# A nanobody against a DUF3833 protein

The target is a DUF3833 domain-containing protein from Pseudomonadota, possibly one domain of a longer chain. The site lies mostly on β-strands, with hydrophobic side chains beside a charged, polar stretch.

Target sequence: MAGCAGPVPADYASQTPQLDLKQYFNGKLLAHGIVTDRSGQVMQRFTVQLTGTWLGDTGTLDEQFSYADGRKETRIWTLQRGADGRYTGRAADVLGDAQGQAAGNALNWRYTLRVPLDGRTWEVDFDDWMFLVDEQVMLNRAVMSKFGIRLGEVLLSFQRLPG

Starting nanobody: QVQLQESGGGSVQPGGSLTLSCAASGYTFSLYNTGWFRQAPGKENEGVAAISSSGGSTTYADSVKGRFTISRDNAKDTVYLRMNSLKPEDTAIYYCASRYASPYFPSKYDYWGQGTQVTVSS

Modelled complex:
Amino acid sequence: MAGCAGPVPADYASQTPQLDLKQYFNGKLLAHGIVTDRSGQVMQRFTVQLTGTWLGDTGTLDEQFSYADGRKETRIWTLQRGADGRYTGRAADVLGDAQGQAAGNALNWRYTLRVPLDGRTWEVDFDDWMFLVDEQVMLNRAVMSKFGIRLGEVLLSFQRLPG
Amino acid sequence: QVQLQESGGGSVQPGGSLTLSCAASGYTFSLYNTGWFRQAPGKENEGVAAISSSGGSTTYADSVKGRFTISRDNAKDTVYLRMNSLKPEDTAIYYCASRYASPYFPSKYDYWGQGTQVTVSS
């Protein structure tokens, strides 16, 4: 069964609500998430406070992570909204550009992340899918892999906040 | 060659102020969280303050909250610790240290400076 094509964003094109990252990631959001390893064990639990701001088609997502063990991390994405649901993005720990395609209620977001492991920095591929459940809540599942071998997943829920 | 170099230590009277600096080189500073740690005579090393790679999140030990302020300047590859209302119990060797900022993978403080002495004497 290796080599079968998985879903593509166009499979969801008729689904609602329609996802526009400029509208969804605009203002403050709260996310809750877990990281799982290959066996499905939960290795991390965290919250993210997000602030999204846009000037034209250029956006900034400020992500402030807080972990159950007290660890804190930050990441800032710079996003470019293009035509036909296309997006690109950059962040300090991401190699080159992240690539995204939205259709219907879905976004597929792909990037390679630099990751410290065992005293070395490794490049880990992320295949990240997001789906609006309704206008306020978006669920997100990212598969992490190296050389095509699944290392684990990140599961997140986002919720837009008043204001 | 990774290097963290502390400066600004010295002797002050109780109630005085000092600002420590930590200059970083040999790595991409903006990809790392940086913290200050201290070791007082006869005590174990303890965390004092930490600042995220972007500067958007700070944490402090309870013993220094309201008195110490951590900040960073990514254009100068430098982190600062402004210490006010110093007490004799703040006497210690102060170290800066950095760990890779990784949202999904734990990291440890792998880069350490040589330390700078702070002495608060009555």

Numbering is sequential along each chain, with no antibody scheme. Every structure here, and every gain, loss or tie, is a computational estimate rather than a measurement. Each variant is compared with its parent, the best design so far, and mutations always belong to the binder.

## CDR3 and CDR2 at the charged strands

Is Y100R bad news for binding? No, it is predicted to be good news, and it becomes the parent. In CDR3, tyrosine lay against target R114, V115 and P116 and hydrogen-bonded to the R114 backbone. Arginine keeps only P116 and brings a like charge near R114, while binder P106 gains target R71. These contacts do not readily explain the gain.

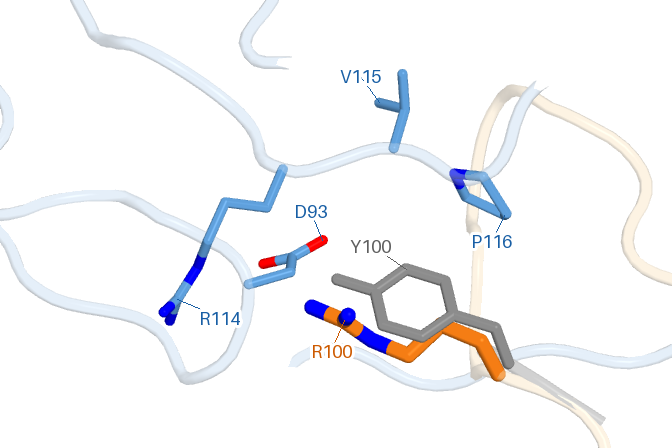
Y100R, with the old side chain gray, the new one orange, and target D93, R114, V115 and P116 blue. Throughout, dashed lines are the polar contacts of just the one model drawn; the text goes by what most predictions agree on, which may be fewer bonds.

Does S52T/S54N weaken or strengthen the grip? It strengthens the modelled grip, and both CDR2 mutations are kept. Serine 52 touched only target T74, whereas threonine also reaches K72 and E73. Asparagine 54 retains the hydrogen bond to T74 and adds packing, and binder F105 gains target F126. Slightly larger polar side chains may fill this space better, though neither can be credited alone.

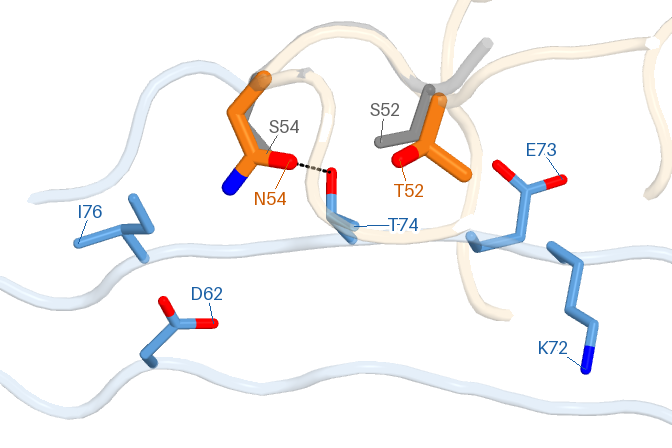
S52T/S54N beside target K72, E73 and T74.

Is R99L an upgrade or a downgrade? A large predicted downgrade, with no reliable binding arrangement. This CDR3 arginine forms a salt bridge with target E73, hydrogen-bonds to the K72 backbone and rests against R71. Leucine can make neither polar interaction, which probably outweighs any relief from the like charge of R71.

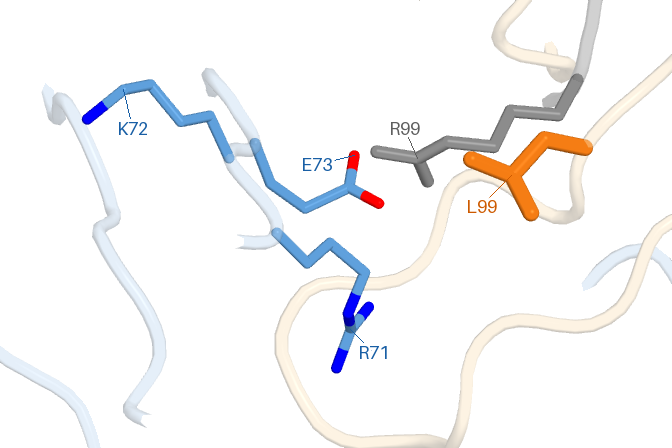
R99L near target R71, K72 and E73.

## The CDR3 tip and its supports

Any binding benefit from F105Y? None; it is a severe predicted liability. Phenylalanine nestles among target L113, V115, V124, F126 and M144, but tyrosine retains only V115 and M144. The added hydroxyl seems poorly suited to such greasy surroundings.

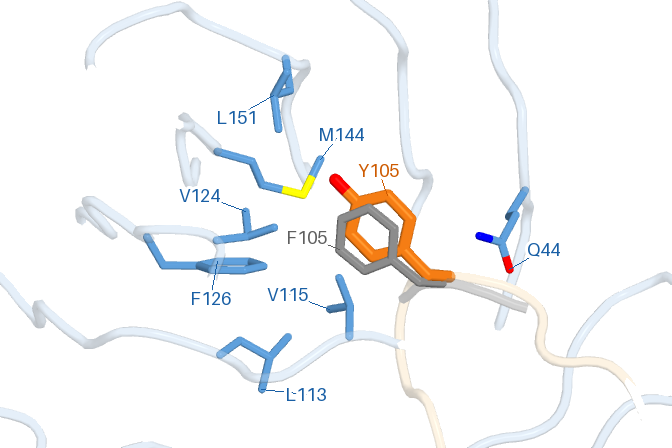
F105Y among target L113, V115, V124, F126 and M144.

Would T58Q/Y104R make the binder better? Probably not; it looks far worse, and its placement is uncertain. T58 in CDR2 only grazes target K72. Y104 packs against target V35, F46, F65, F126 and V154, with a hydrogen bond to R75 and a backbone one to Q44. A charge replacing that ring is the likelier culprit, though it is not tested alone.

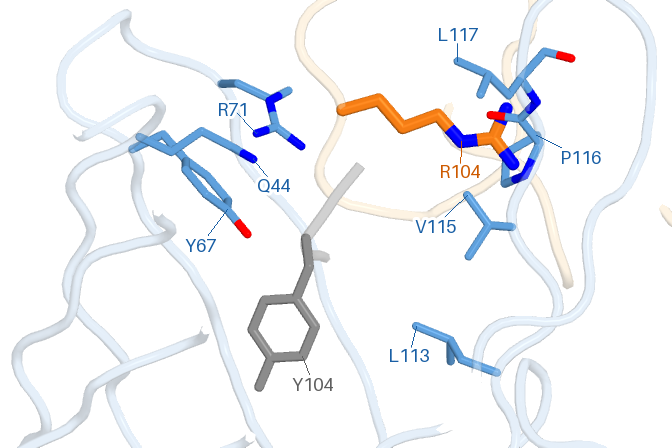
Y104R, laid onto the parent's pose, near target Q44, Y67, R71 and V115.

Would S102T be a step backward? Yes, predicted binding worsens. Serine's backbone hydrogen-bonds to target R71 and E73. Threonine keeps the E73 bond and the packing on P116, but the R71 bond goes, as does binder Y104's backbone bond to target Q44. The branched side chain may nudge CDR3 out of position.

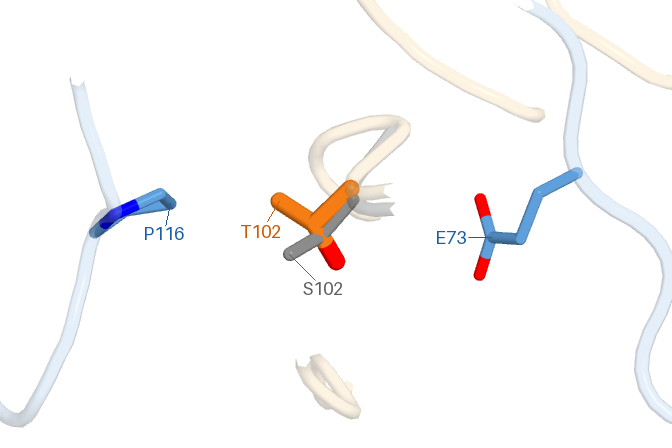
S102T beside target E73 and P116.

## Across the three loops

Is N54R/T59N/R100H bad news? Yes, very bad by prediction. Arginine 54 trades the hydrogen bond to target T74 for packing on I76, asparagine 59 lets go of K72, and histidine 100 stays on P116. Binder L31 gains target D93, but Y104, F105 and P106 each lose a contact. The damage is widespread and cannot be assigned to one mutation.

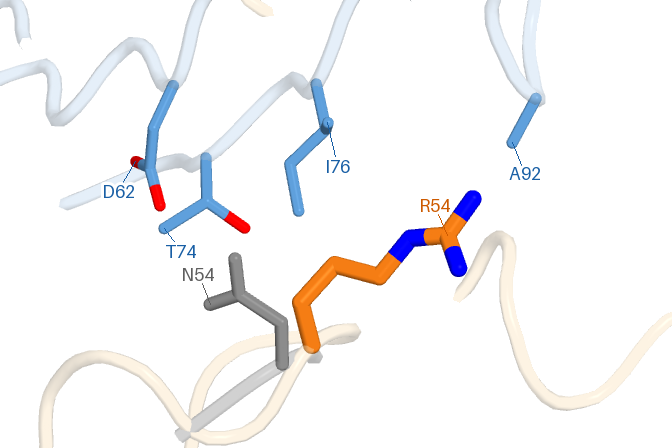
N54R near target D62, T74, I76 and A92.

Does N33R/T52I/F105W loosen or tighten the hold? It is expected to loosen it greatly, and no convincing complex emerges. In the parent, N33 of CDR1 hydrogen-bonds to target E73, T52 lies along K72 to T74, and F105 occupies the hydrophobic patch. All three replacements are larger, so crowding is plausible.

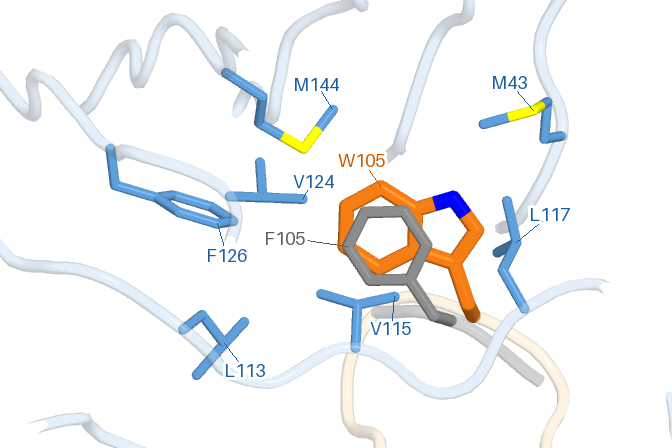
F105W among target L113, V115, V124, F126 and M144.

For binding, is N33D/F105L/S107R an upgrade or a downgrade? A steep computed downgrade, without a trustworthy fit. Aspartate would face the like charge of target E73, leucine removes the ring from the hydrophobic patch, and arginine replaces a CDR3 serine that merely brushes target P116. Any of them could contribute.

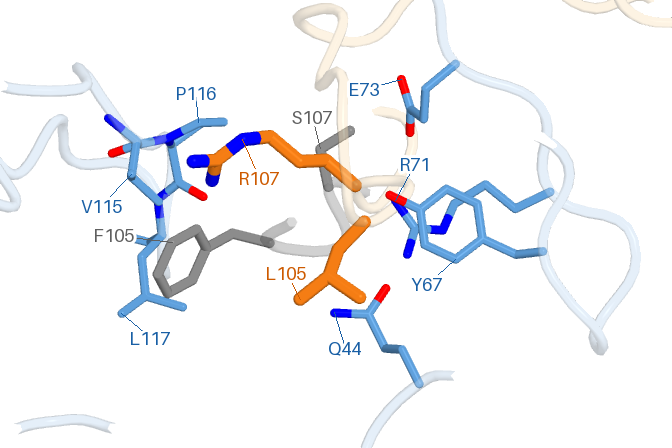
F105L/S107R, laid onto the parent's pose, near target R71, E73, V115 and P116.

Is anything gained from L31G? No, it is a predicted liability. This CDR1 leucine rests on target A92, and glycine makes no lasting contact. Lost packing or a floppier loop could account for the decline.

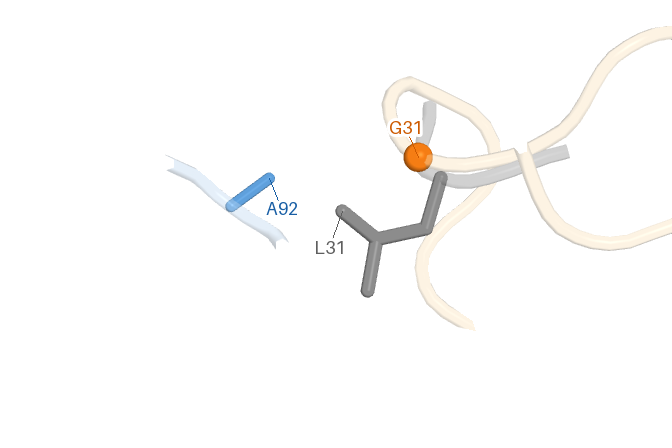
L31G beside target A92.

## Around the hydrophobic patch

Would R99Q/S102D/Y104F improve the binder? Probably not; it looks much worse and cannot be placed reliably. Glutamine gives up the charge that pairs with target E73, aspartate adds a negative charge near that glutamate, and phenylalanine lacks the hydroxyl that can bond to target R75. Their separate costs are unknown.

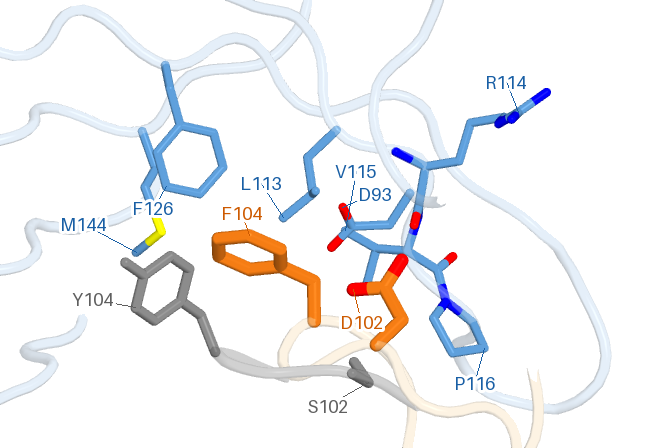
S102D/Y104F, laid onto the parent's pose, near target D93, R114, P116 and F126.

Would N33P/P103S/F105K set the binder back? Yes, predicted binding falls sharply, and the docking is uncertain. Proline removes the amide that bonds to target E73, serine replaces a rigid CDR3 proline lying on target F65, and lysine puts a charge where the hydrophobic ring sat. Both loop shape and packing may suffer.

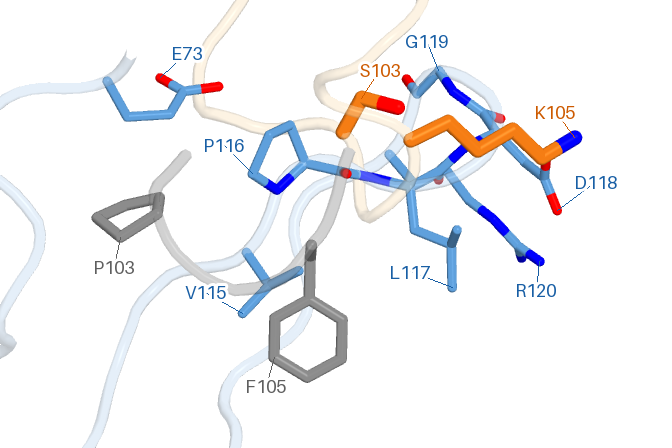
P103S/F105K, laid onto the parent's pose, near target E73, V115, P116 and L117.

Does Y104K/F105L spell bad news? Yes, the predicted loss is large, with no dependable pose. Both rings disappear from the CDR3 tip, where they cover the target surface from V35 and F46 across to V124 and M144. A charged chain and a smaller aliphatic one apparently cannot replace them.

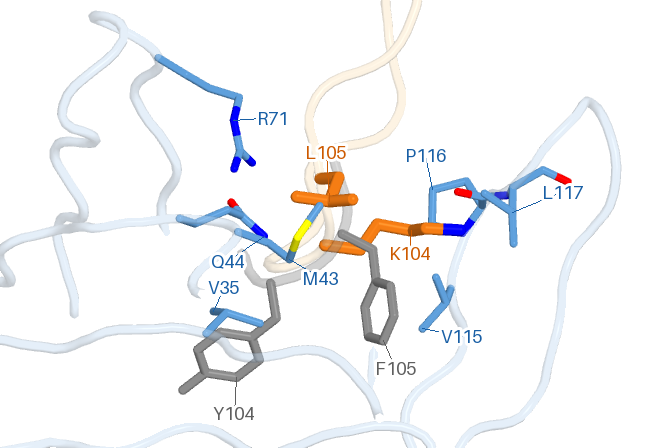
Y104K/F105L, laid onto the parent's pose, near target V35, Q44, R71 and V115.

Does G56P/S57R/Y104L weaken or strengthen the grip? It greatly weakens the modelled grip, leaving the orientation unresolved. In CDR2, G56 skims target Q64, while S57 hydrogen-bonds to it and touches K72. Proline restricts the backbone, arginine brings like charge toward K72, and leucine lacks Y104's ring and hydroxyl. The cause could lie in either loop.

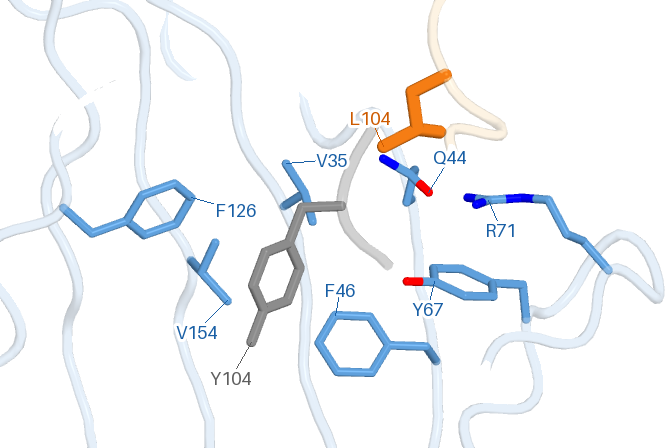
Y104L, laid onto the parent's pose, near target V35, F46, F126 and V154.

## The rim of the site

Is N54M an upgrade or a downgrade? Neither; it is a predicted sideways move, and the parent stays. Methionine loses the hydrogen bond to target T74 but packs on T74 and I76, while binder T52 exchanges its T74 packing for a hydrogen bond. The trades appear to cancel.

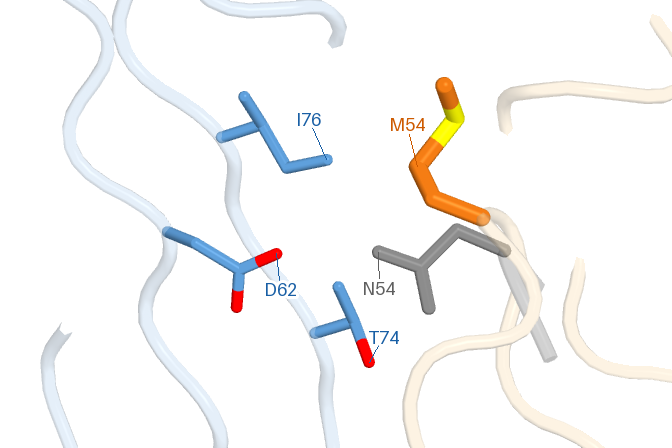
N54M beside target D62, T74 and I76.

Does A101Y bring any benefit? No, it is computed to do harm. This CDR3 alanine hardly meets target E73, whereas tyrosine packs on A92 and D93 and bonds to the D93 backbone. However, binder Y104 loses target F65 and binder F105 loses target F126. The new contacts seem to come at the expense of the tip.

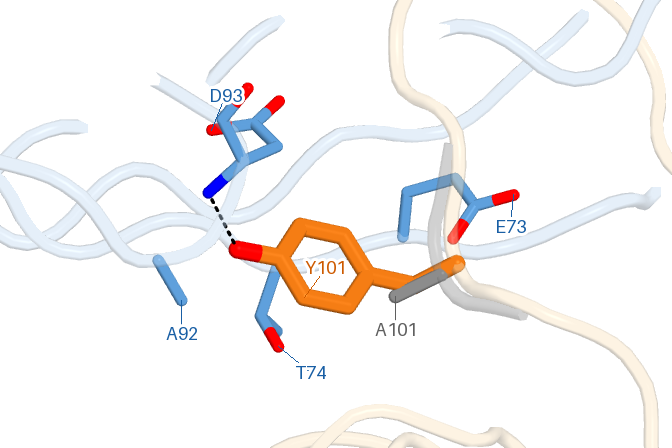
A101Y near target E73, T74, A92 and D93.

Would S57G/T59V/R100G make the binder better? Probably, yes; predicted binding improves, and all three are kept. Glycine 57 gives up the hydrogen bond to target Q64, valine 59 still packs on K72, and glycine 100 removes the like charge near R114. Binder L31 gains target D93 and R114, and binder Y32 gains P116, although N54, S102 and Y104 each shed a packing contact. Clearing position 100 may let CDR1 approach, but no variant isolates that effect.

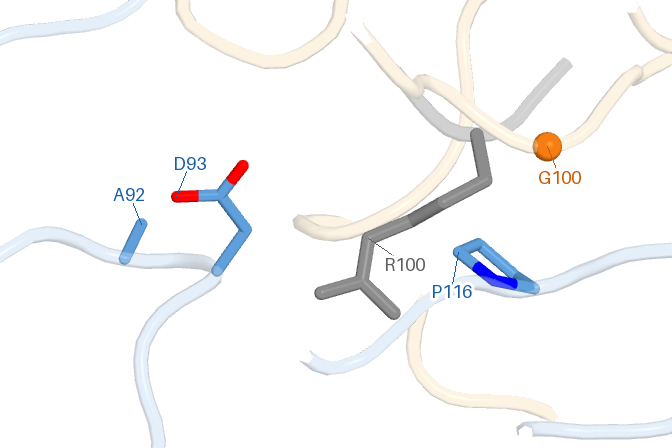
R100G near target A92, D93 and P116.

## What the target asks of a binder

The best design carries S52T/S54N/S57G/T59V/Y100G. It is predicted to bind far better than the start, with a confidently modelled interface.

Its sequence: QVQLQESGGGSVQPGGSLTLSCAASGYTFSLYNTGWFRQAPGKENEGVAAITSNGGGTVYADSVKGRFTISRDNAKDTVYLRMNSLKPEDTAIYYCASRGASPYFPSKYDYWGQGTQVTVSS

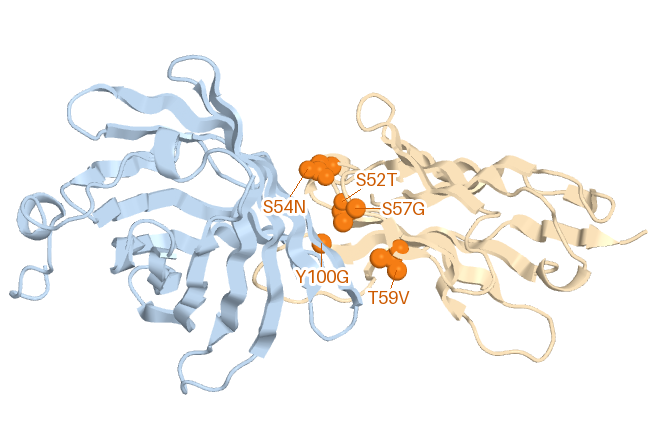
The whole final complex, with the target pale blue, the binder pale orange and side chains that differ from the start as orange spheres.

The predictions favor an aromatic CDR3 tip, with F105 on target V115, V124 and M144, and Y104 packed near target F126 and bonded to R75. They also favor R99 paired with target E73, a small serine at 102, and L31 for packing at the edge. Binder N33 and P103 keep their contacts, though they, like Y104, are only ever changed in combinations.

In CDR2, the models favor T52 and V59 along the target's K72 to T74 strand, with either asparagine or methionine at 54. Positions 57 and 100 can do without side chains, at least alongside V59. The predictions argue against a hydroxyl at 105, leucine in place of R99, charges or lost rings at the tip, and extra bulk at 101 or 102, even when that bulk makes contacts of its own.